The target is a DUF1828 domain-containing protein from Lactobacillus, or possibly one domain of it. Its binding site spans strands, helices and loops, and is approached here by a nanobody.

Target sequence: MDKEQLRTDIGNYVASQTNIVRVDKRTLQIATMMIDSYGDTVYVWVEEGEDHYRVSDDGRILFKLDPGQEDKELYDTAEDIALGSGYEFDEEHCEIYVDIDKKNVAQAAMKLAQLQVAISYLN

Starting nanobody: QVQLVESGGGLVQAGGSLRLSCAASGRTDGIYIMAWFRQAPGKEREFVAAVLRLGSTFYADSVKGRFTISRDNAKNTVFLQMNSLKPEDTAVYYCAAKDASVGSGGGKRYDYWGQGTQVTVSS

Folding the sequences together gives this model.
Amino acid sequence: MDKEQLRTDIGNYVASQTNIVRVDKRTLQIATMMIDSYGDTVYVWVEEGEDHYRVSDDGRILFKLDPGQEDKELYDTAEDIALGSGYEFDEEHCEIYVDIDKKNVAQAAMKLAQLQVAISYLN
Amino acid sequence: QVQLVESGGGLVQAGGSLRLSCAASGRTDGIYIMAWFRQAPGKEREFVAAVLRLGSTFYADSVKGRFTISRDNAKNTVFLQMNSLKPEDTAVYYCAAKDASVGSGGGKRYDYWGQGTQVTVSS
Repeated sequence: MDKEQLRTDIGNYVASQTNIVRVDKRTLQIATMMIDSYGDTVYVWVEEGEDHYRVSDDGRILFKLDPGQEDKELYDTAEDIALGSGYEFDEEHCEIYVDIDKKNVAQAAMKLAQLQVAISYLN
Repeated sequence: QVQLVESGGGLVQAGGSLRLSCAASGRTDGIYIMAWFRQAPGKEREFVAAVLRLGSTFYADSVKGRFTISRDNAKNTVFLQMNSLKPEDTAVYYCAAKDASVGSGGGKRYDYWGQGTQVTVSS
């Protein structure tokens, strides 16, 4: 197995497992290859701002864990994890996000997907 | 202040369909979750479906594949299309919403509730 060919094959596989759809003129939804603790696809959103892009989870992972909106400590724990990973936490919408320039969007999206997997195991 | 009004409930035979609507009126700019709950006699109120700010949808396992939540982009109206109805779906269905301008985020109960609409599925 040639190591450079394997690197290329891994990259092509990741691309083939990534699905992106436009949800409105400023917003893309990414279905990532990551799977959470429930066996579900992990999604990331990219919102185009004036000078930046916001990469966020739409509050999806915390809503999945607490659709009844009853577990305050979950949100405090998730905020600590997000901040410790270099992400922001929108307390009003319960969203994990980062504002970032175009060249770093892909990296931020993949890291946010990993973060959602980690958070999914809190419940 | 926001008011939620449900409509579309009624009596239907098993295997049939109903479409519920929930219209939000008043100061709706901060609403970021719209959800459906239901409560059968003698049971606790249970989550049915929700739609989040960027369009994430969630369903209770008992309704996945049969119910579809959608939102009218031009209005703060959410719909619940209920197909393949079963007697077990008999309940009062409630619309609920979370408002970022009023609520402080996750782990806090829904800010607004409708009066409910009865759905009865005969065998």

Residues are numbered sequentially along each chain, without an antibody numbering scheme. Every structure and outcome here is computed, and none is confirmed by experiment.

The first design carries Gly55Thr in CDR2 and ranks higher than the start. Glycine offers only a backbone hydrogen bond to target Asp58. Threonine keeps it, packs against target Val23 and hydrogen bonds to target Trp45. Having both a methyl and a hydroxyl probably suits this partly nonpolar strand surface. Although binder Lys98 loses its bond to target Gln69, this becomes the running best.

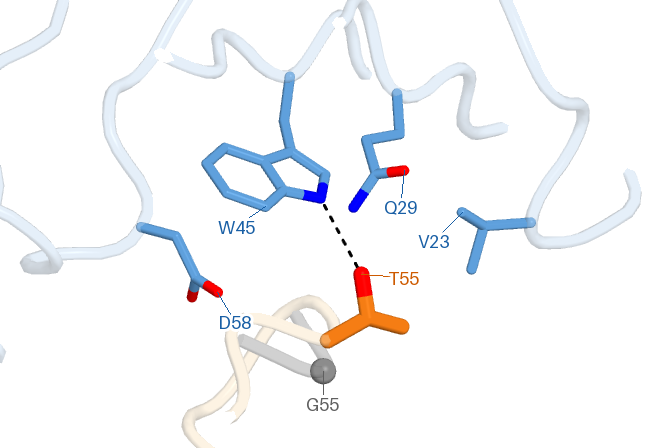
Gly55Thr beside target Val23, Gln29, Trp45 and Asp58, with the old side chain gray, the new one orange and target residues blue. Only one of the repeated predictions is pictured each time, with dashes for its possible hydrogen bonds; the text follows the consensus of the predictions, so the two can differ.

Ala100Arg and Gly107His, both in CDR3, are strongly disfavored by the calculation. In the running best, Ala100 rests against target Glu92 and His93, while Gly107 grazes target Gly68 and Gln69. The variant cannot be placed reliably. Either larger side chain may crowd the interface, and neither is kept.

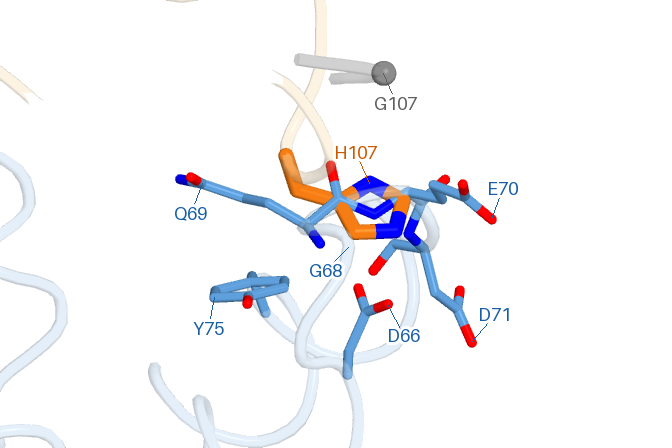
Gly107His laid onto the earlier pose, near target Gly68, Gln69 and Glu70.

Lys98Arg with Arg109Gly, again in CDR3, is predicted to be helpful. Arg98 packs against target Gln69, which the lysine only brushes. Gly109 gives up the arginine's contacts with target Phe63, Pro67 and Gly68, but it and binder Lys108 now form backbone-to-backbone hydrogen bonds with Gln69. Binder Tyr110 also bonds to the Pro67 backbone. Removing a bulky side chain may let the two loops lie closer. Both replacements enter the running best.

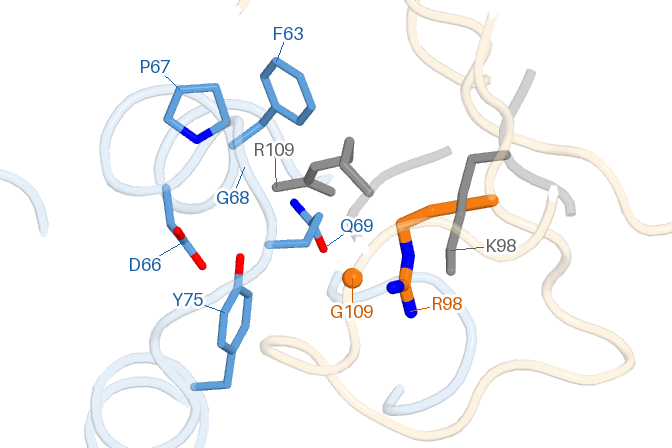
Arg109Gly and Lys98Arg with target Phe63, Pro67, Gly68 and Gln69.

Thr57Ile in CDR2 is superior by the score and is carried forward. Both residues have only marginal contact with target Arg60, so direct contacts do not explain the gain. Nearby, binder Thr55 gains a hydrogen bond to target Gln29 and binder Ser56 packs against Arg60, perhaps because the loop settles differently.

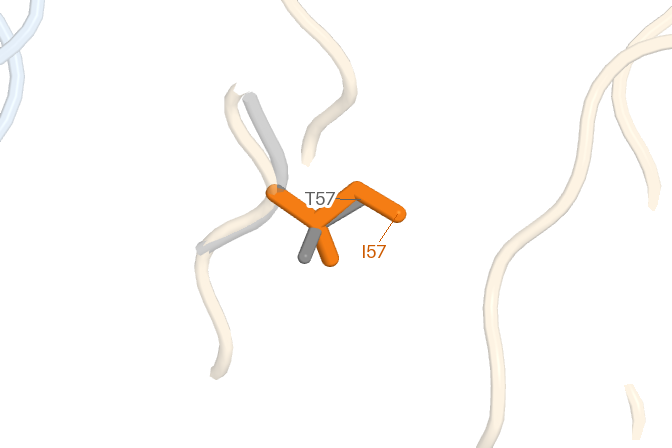
Thr57Ile, with no target residue close enough to draw.

With Ser56Ala in CDR2, the design ranks far lower, and serine stays. Alanine retains the backbone hydrogen bond to target Asp58 and packs against it and target Trp45, but loses serine's second bond to Asp58 and its contact with target Arg60. Binder Thr55 also lets go of target Val23 and Gln29. The serine hydroxyl appears to anchor this turn to the aspartate.

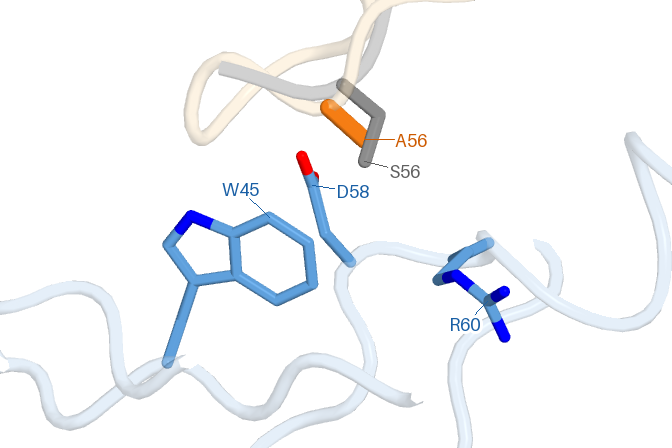
Ser56Ala with target Trp45, Asp58 and Arg60.

Phe58Met in CDR2 is predicted to be harmless, ranking about level with the running best. Methionine lies against the same target helix residues as phenylalanine: Arg60, Phe63 and Lys64. Their ring and hydrocarbon stems seem to accept a nonpolar partner whether or not it is aromatic. The replacement is not adopted.

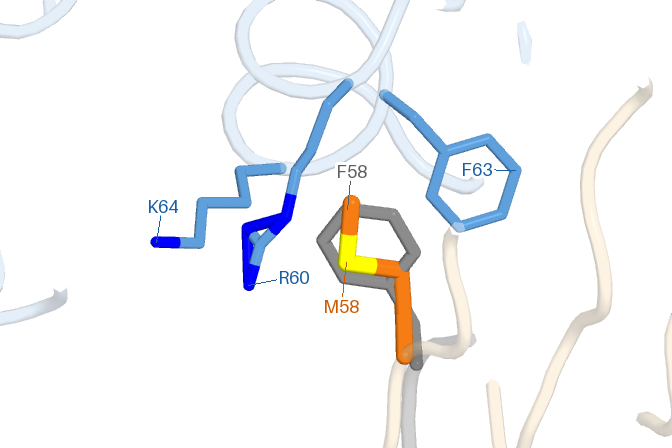
Phe58Met against target Arg60, Phe63 and Lys64.

Leu52Glu in CDR2 together with Gly107Pro in CDR3 is predicted to be very harmful, and both are dropped. Leu52 packs against target Asp58 and Phe63, while Gly107 skims target Gln69 through Lys72, and Tyr75. No dependable pose emerges for the variant. Glutamate would put negative charge beside an aspartate and a nonpolar ring, and proline would stiffen CDR3, so either could be responsible.

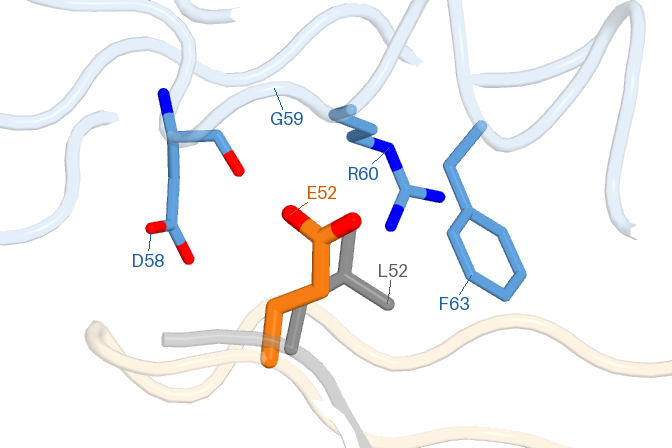
Leu52Glu with target Asp58, Gly59, Arg60 and Phe63.

Tyr32Phe in CDR1 and Phe58Leu in CDR2 are jointly favored by the calculation and join the running best. Phe32 stays against target His93 but loses tyrosine's contact and hydrogen bond with target Glu92. Leu58 still covers target Arg60, Phe63 and Lys64. Elsewhere, binder Ser56 meets target Trp45, and binder Gly107 adds a backbone bond to target Gln69. The overall fit may improve, but neither replacement can be credited alone.

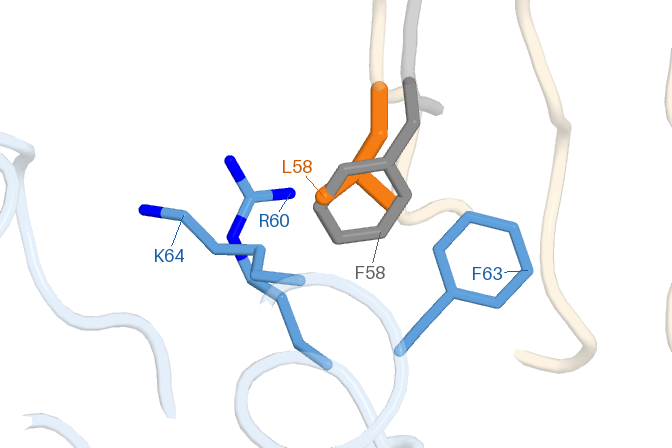
Phe58Leu against target Arg60, Phe63 and Lys64.

Tyr110Gln in CDR3 ranks lower and is set aside. Tyrosine hydrogen bonds to the backbone of target Pro67 and packs against target Gly68 and Gln69, whereas glutamine makes no consistent contact. Binder Thr55 loses its strand contacts too, although binder Lys64 gains a salt bridge to target Asp40. The long, rigid tyrosine probably reaches the target loop in a way glutamine cannot.

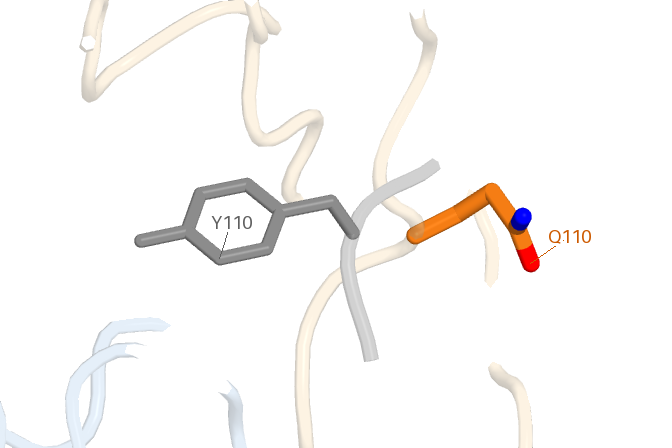
Tyr110Gln, with the old binder laid onto the new pose and no target residue close enough to draw.

Arg98Lys, a reversion in CDR3, is predicted to be neutral, so arginine remains. Lysine still packs against target Gln69 but lacks arginine's hydrogen bond to it. That bond appears dispensable, which suggests that Arg109Gly supplies most of the earlier paired gain, although the surrounding sequence has since changed.

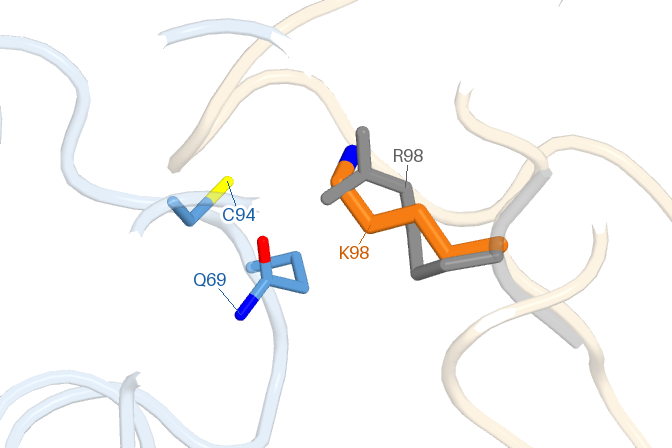
Arg98Lys with target Gln69 and Cys94.

The design with Lys108Pro in CDR3 is inferior by the score and is not retained. Proline packs against target Glu70, but the backbone-to-backbone bonds from binder positions 107 and 108 to target Gln69 both disappear. Proline has no amide hydrogen and restricts the chain's shape, which probably disrupts this pairing.

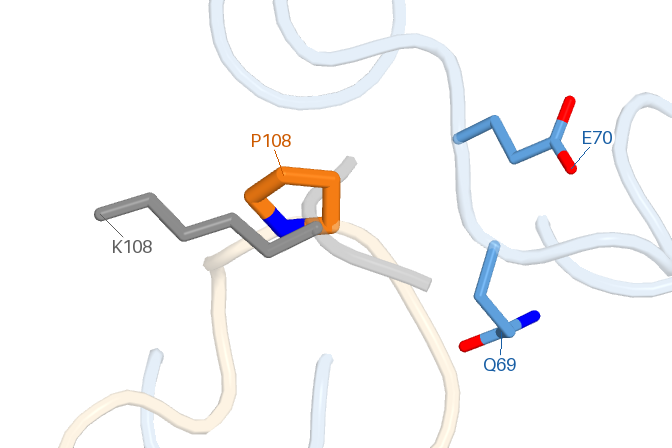
Lys108Pro beside target Gln69 and Glu70.

Phe32Tyr in CDR1 with Gly106Ser in CDR3 is disfavored by the calculation, leaving the running best unchanged. Tyr32 adds hydrogen bonds to target Glu92 while staying on His93. Ser106 packs against target Tyr75 and bonds to the Glu91 backbone, both of which glycine hardly reaches. Binder Arg98 also gains a salt bridge to Glu92. However, binder Thr55 loses target Val23, Gln29 and Trp45, so the new contacts may come at the expense of the fit at CDR2.

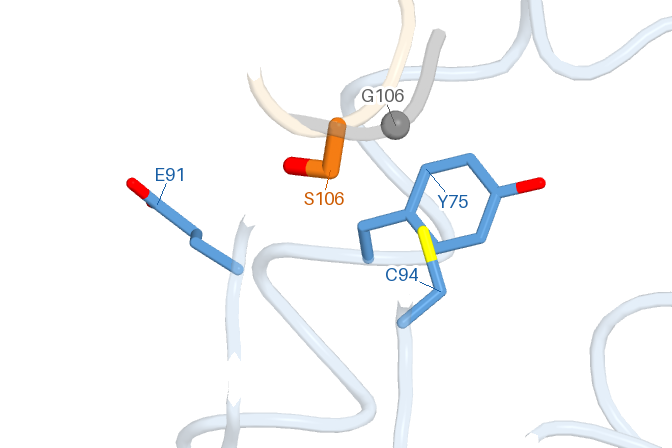
Gly106Ser with target Tyr75, Glu91 and Cys94.

For Leu54Glu in CDR2, the predicted effect is severely harmful, and leucine is kept. Leucine packs against target Trp45, Glu47 and Asp58, with a backbone bond to Asp58. The glutamate variant has no trustworthy pose. It likely gives up nonpolar packing on the tryptophan while forcing a negative charge between two acidic groups.

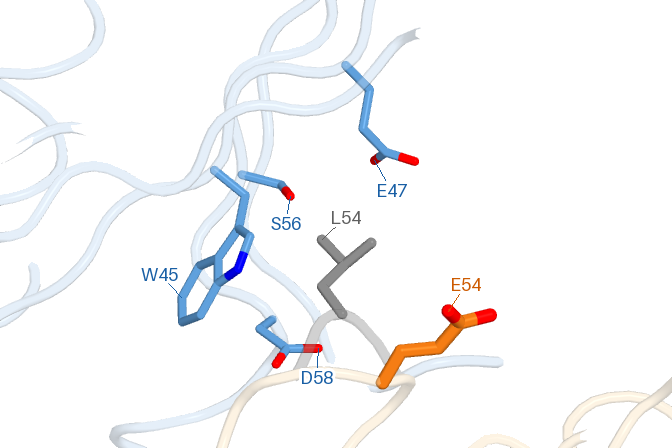
Leu54Glu laid onto the earlier pose, among target Trp45, Glu47, Ser56 and Asp58.

Arg53Asp and Leu54Met, neighbors in CDR2, rank far below the running best and are discarded. Arg53 forms salt bridges with target Glu47 and Glu95 and packs against target His93, while Leu54 lies on target Trp45. The variant's placement is too uncertain to show new contacts. Reversing the charge beside two glutamates is the likelier cause, though methionine is not tested alone.

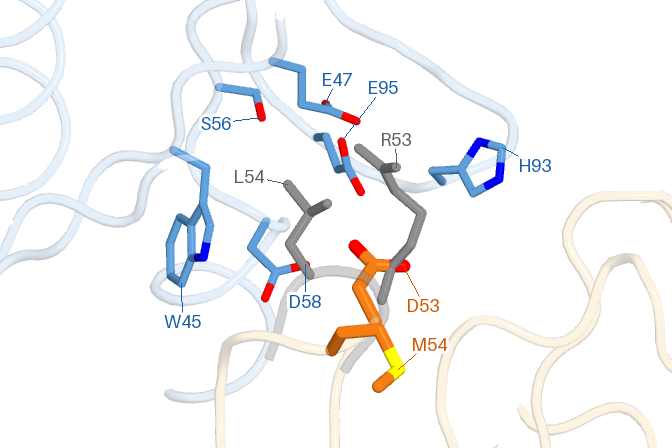
Arg53Asp and Leu54Met laid onto the earlier pose, near target Trp45, Glu47, Asp58, His93 and Glu95.

Ile33His in CDR1 plus Arg98His in CDR3 ranks lower, and neither is carried forward. His98 preserves arginine's packing and hydrogen bond with target Gln69. His33, however, only grazes target Phe63, against which isoleucine packs. Losing that nonpolar contact is a plausible cause, though the two effects are not separated.

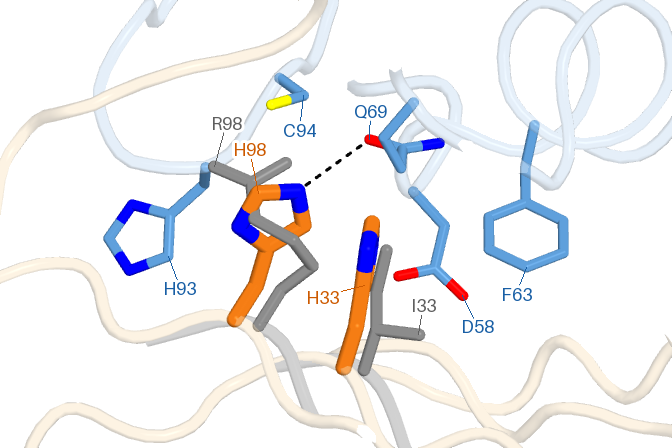
Arg98His and Ile33His with target Phe63, Gln69 and His93.

The best design overall combines Tyr32Phe, Gly55Thr, Thr57Ile, Phe58Leu, Lys98Arg and Arg109Gly. It ranks far higher than the start, and its interface is predicted with confidence.

Final nanobody: QVQLVESGGGLVQAGGSLRLSCAASGRTDGIFIMAWFRQAPGKEREFVAAVLRLTSILYADSVKGRFTISRDNAKNTVFLQMNSLKPEDTAVYYCAARDASVGSGGGKGYDYWGQGTQVTVSS

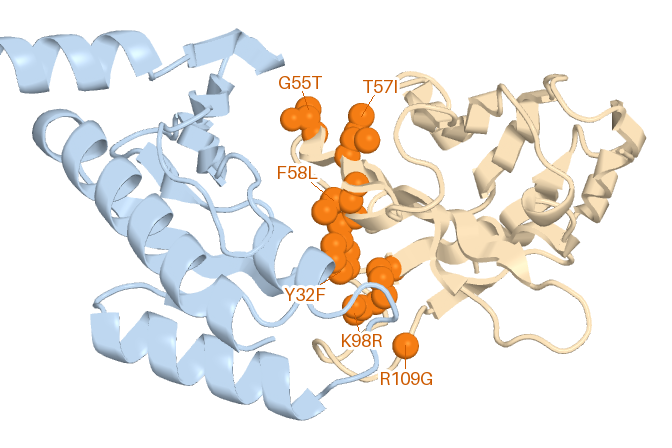
The whole final complex, with the target pale blue, the binder pale orange and side chains that differ from the start as orange spheres.

Against this target, the predictions favor an interface centered on CDR2. Binder position 53 is best left positive, facing target Glu47 and Glu95, and position 54 nonpolar against target Trp45. Threonine at 55 serves the target strands, and serine at 56 supplies a hydroxyl for target Asp58. Isoleucine is favored at 57 for reasons that remain unclear. Target Phe63 is covered by nonpolar binder residues at 33, 47, 50, 52 and 58, and the last need not be aromatic.

In CDR3, the predictions favor a backbone free to pair with target Gln69 at positions 107 to 109, with glycine at 109 and tyrosine at 110, while 98 accepts arginine or lysine. They argue against acidic residues at 54 and probably 52 and 53, proline at 108, and possibly bulk at 100 or 107. Extra hydrogen bonds elsewhere are not expected to help if CDR2 loses its hold on the target strands.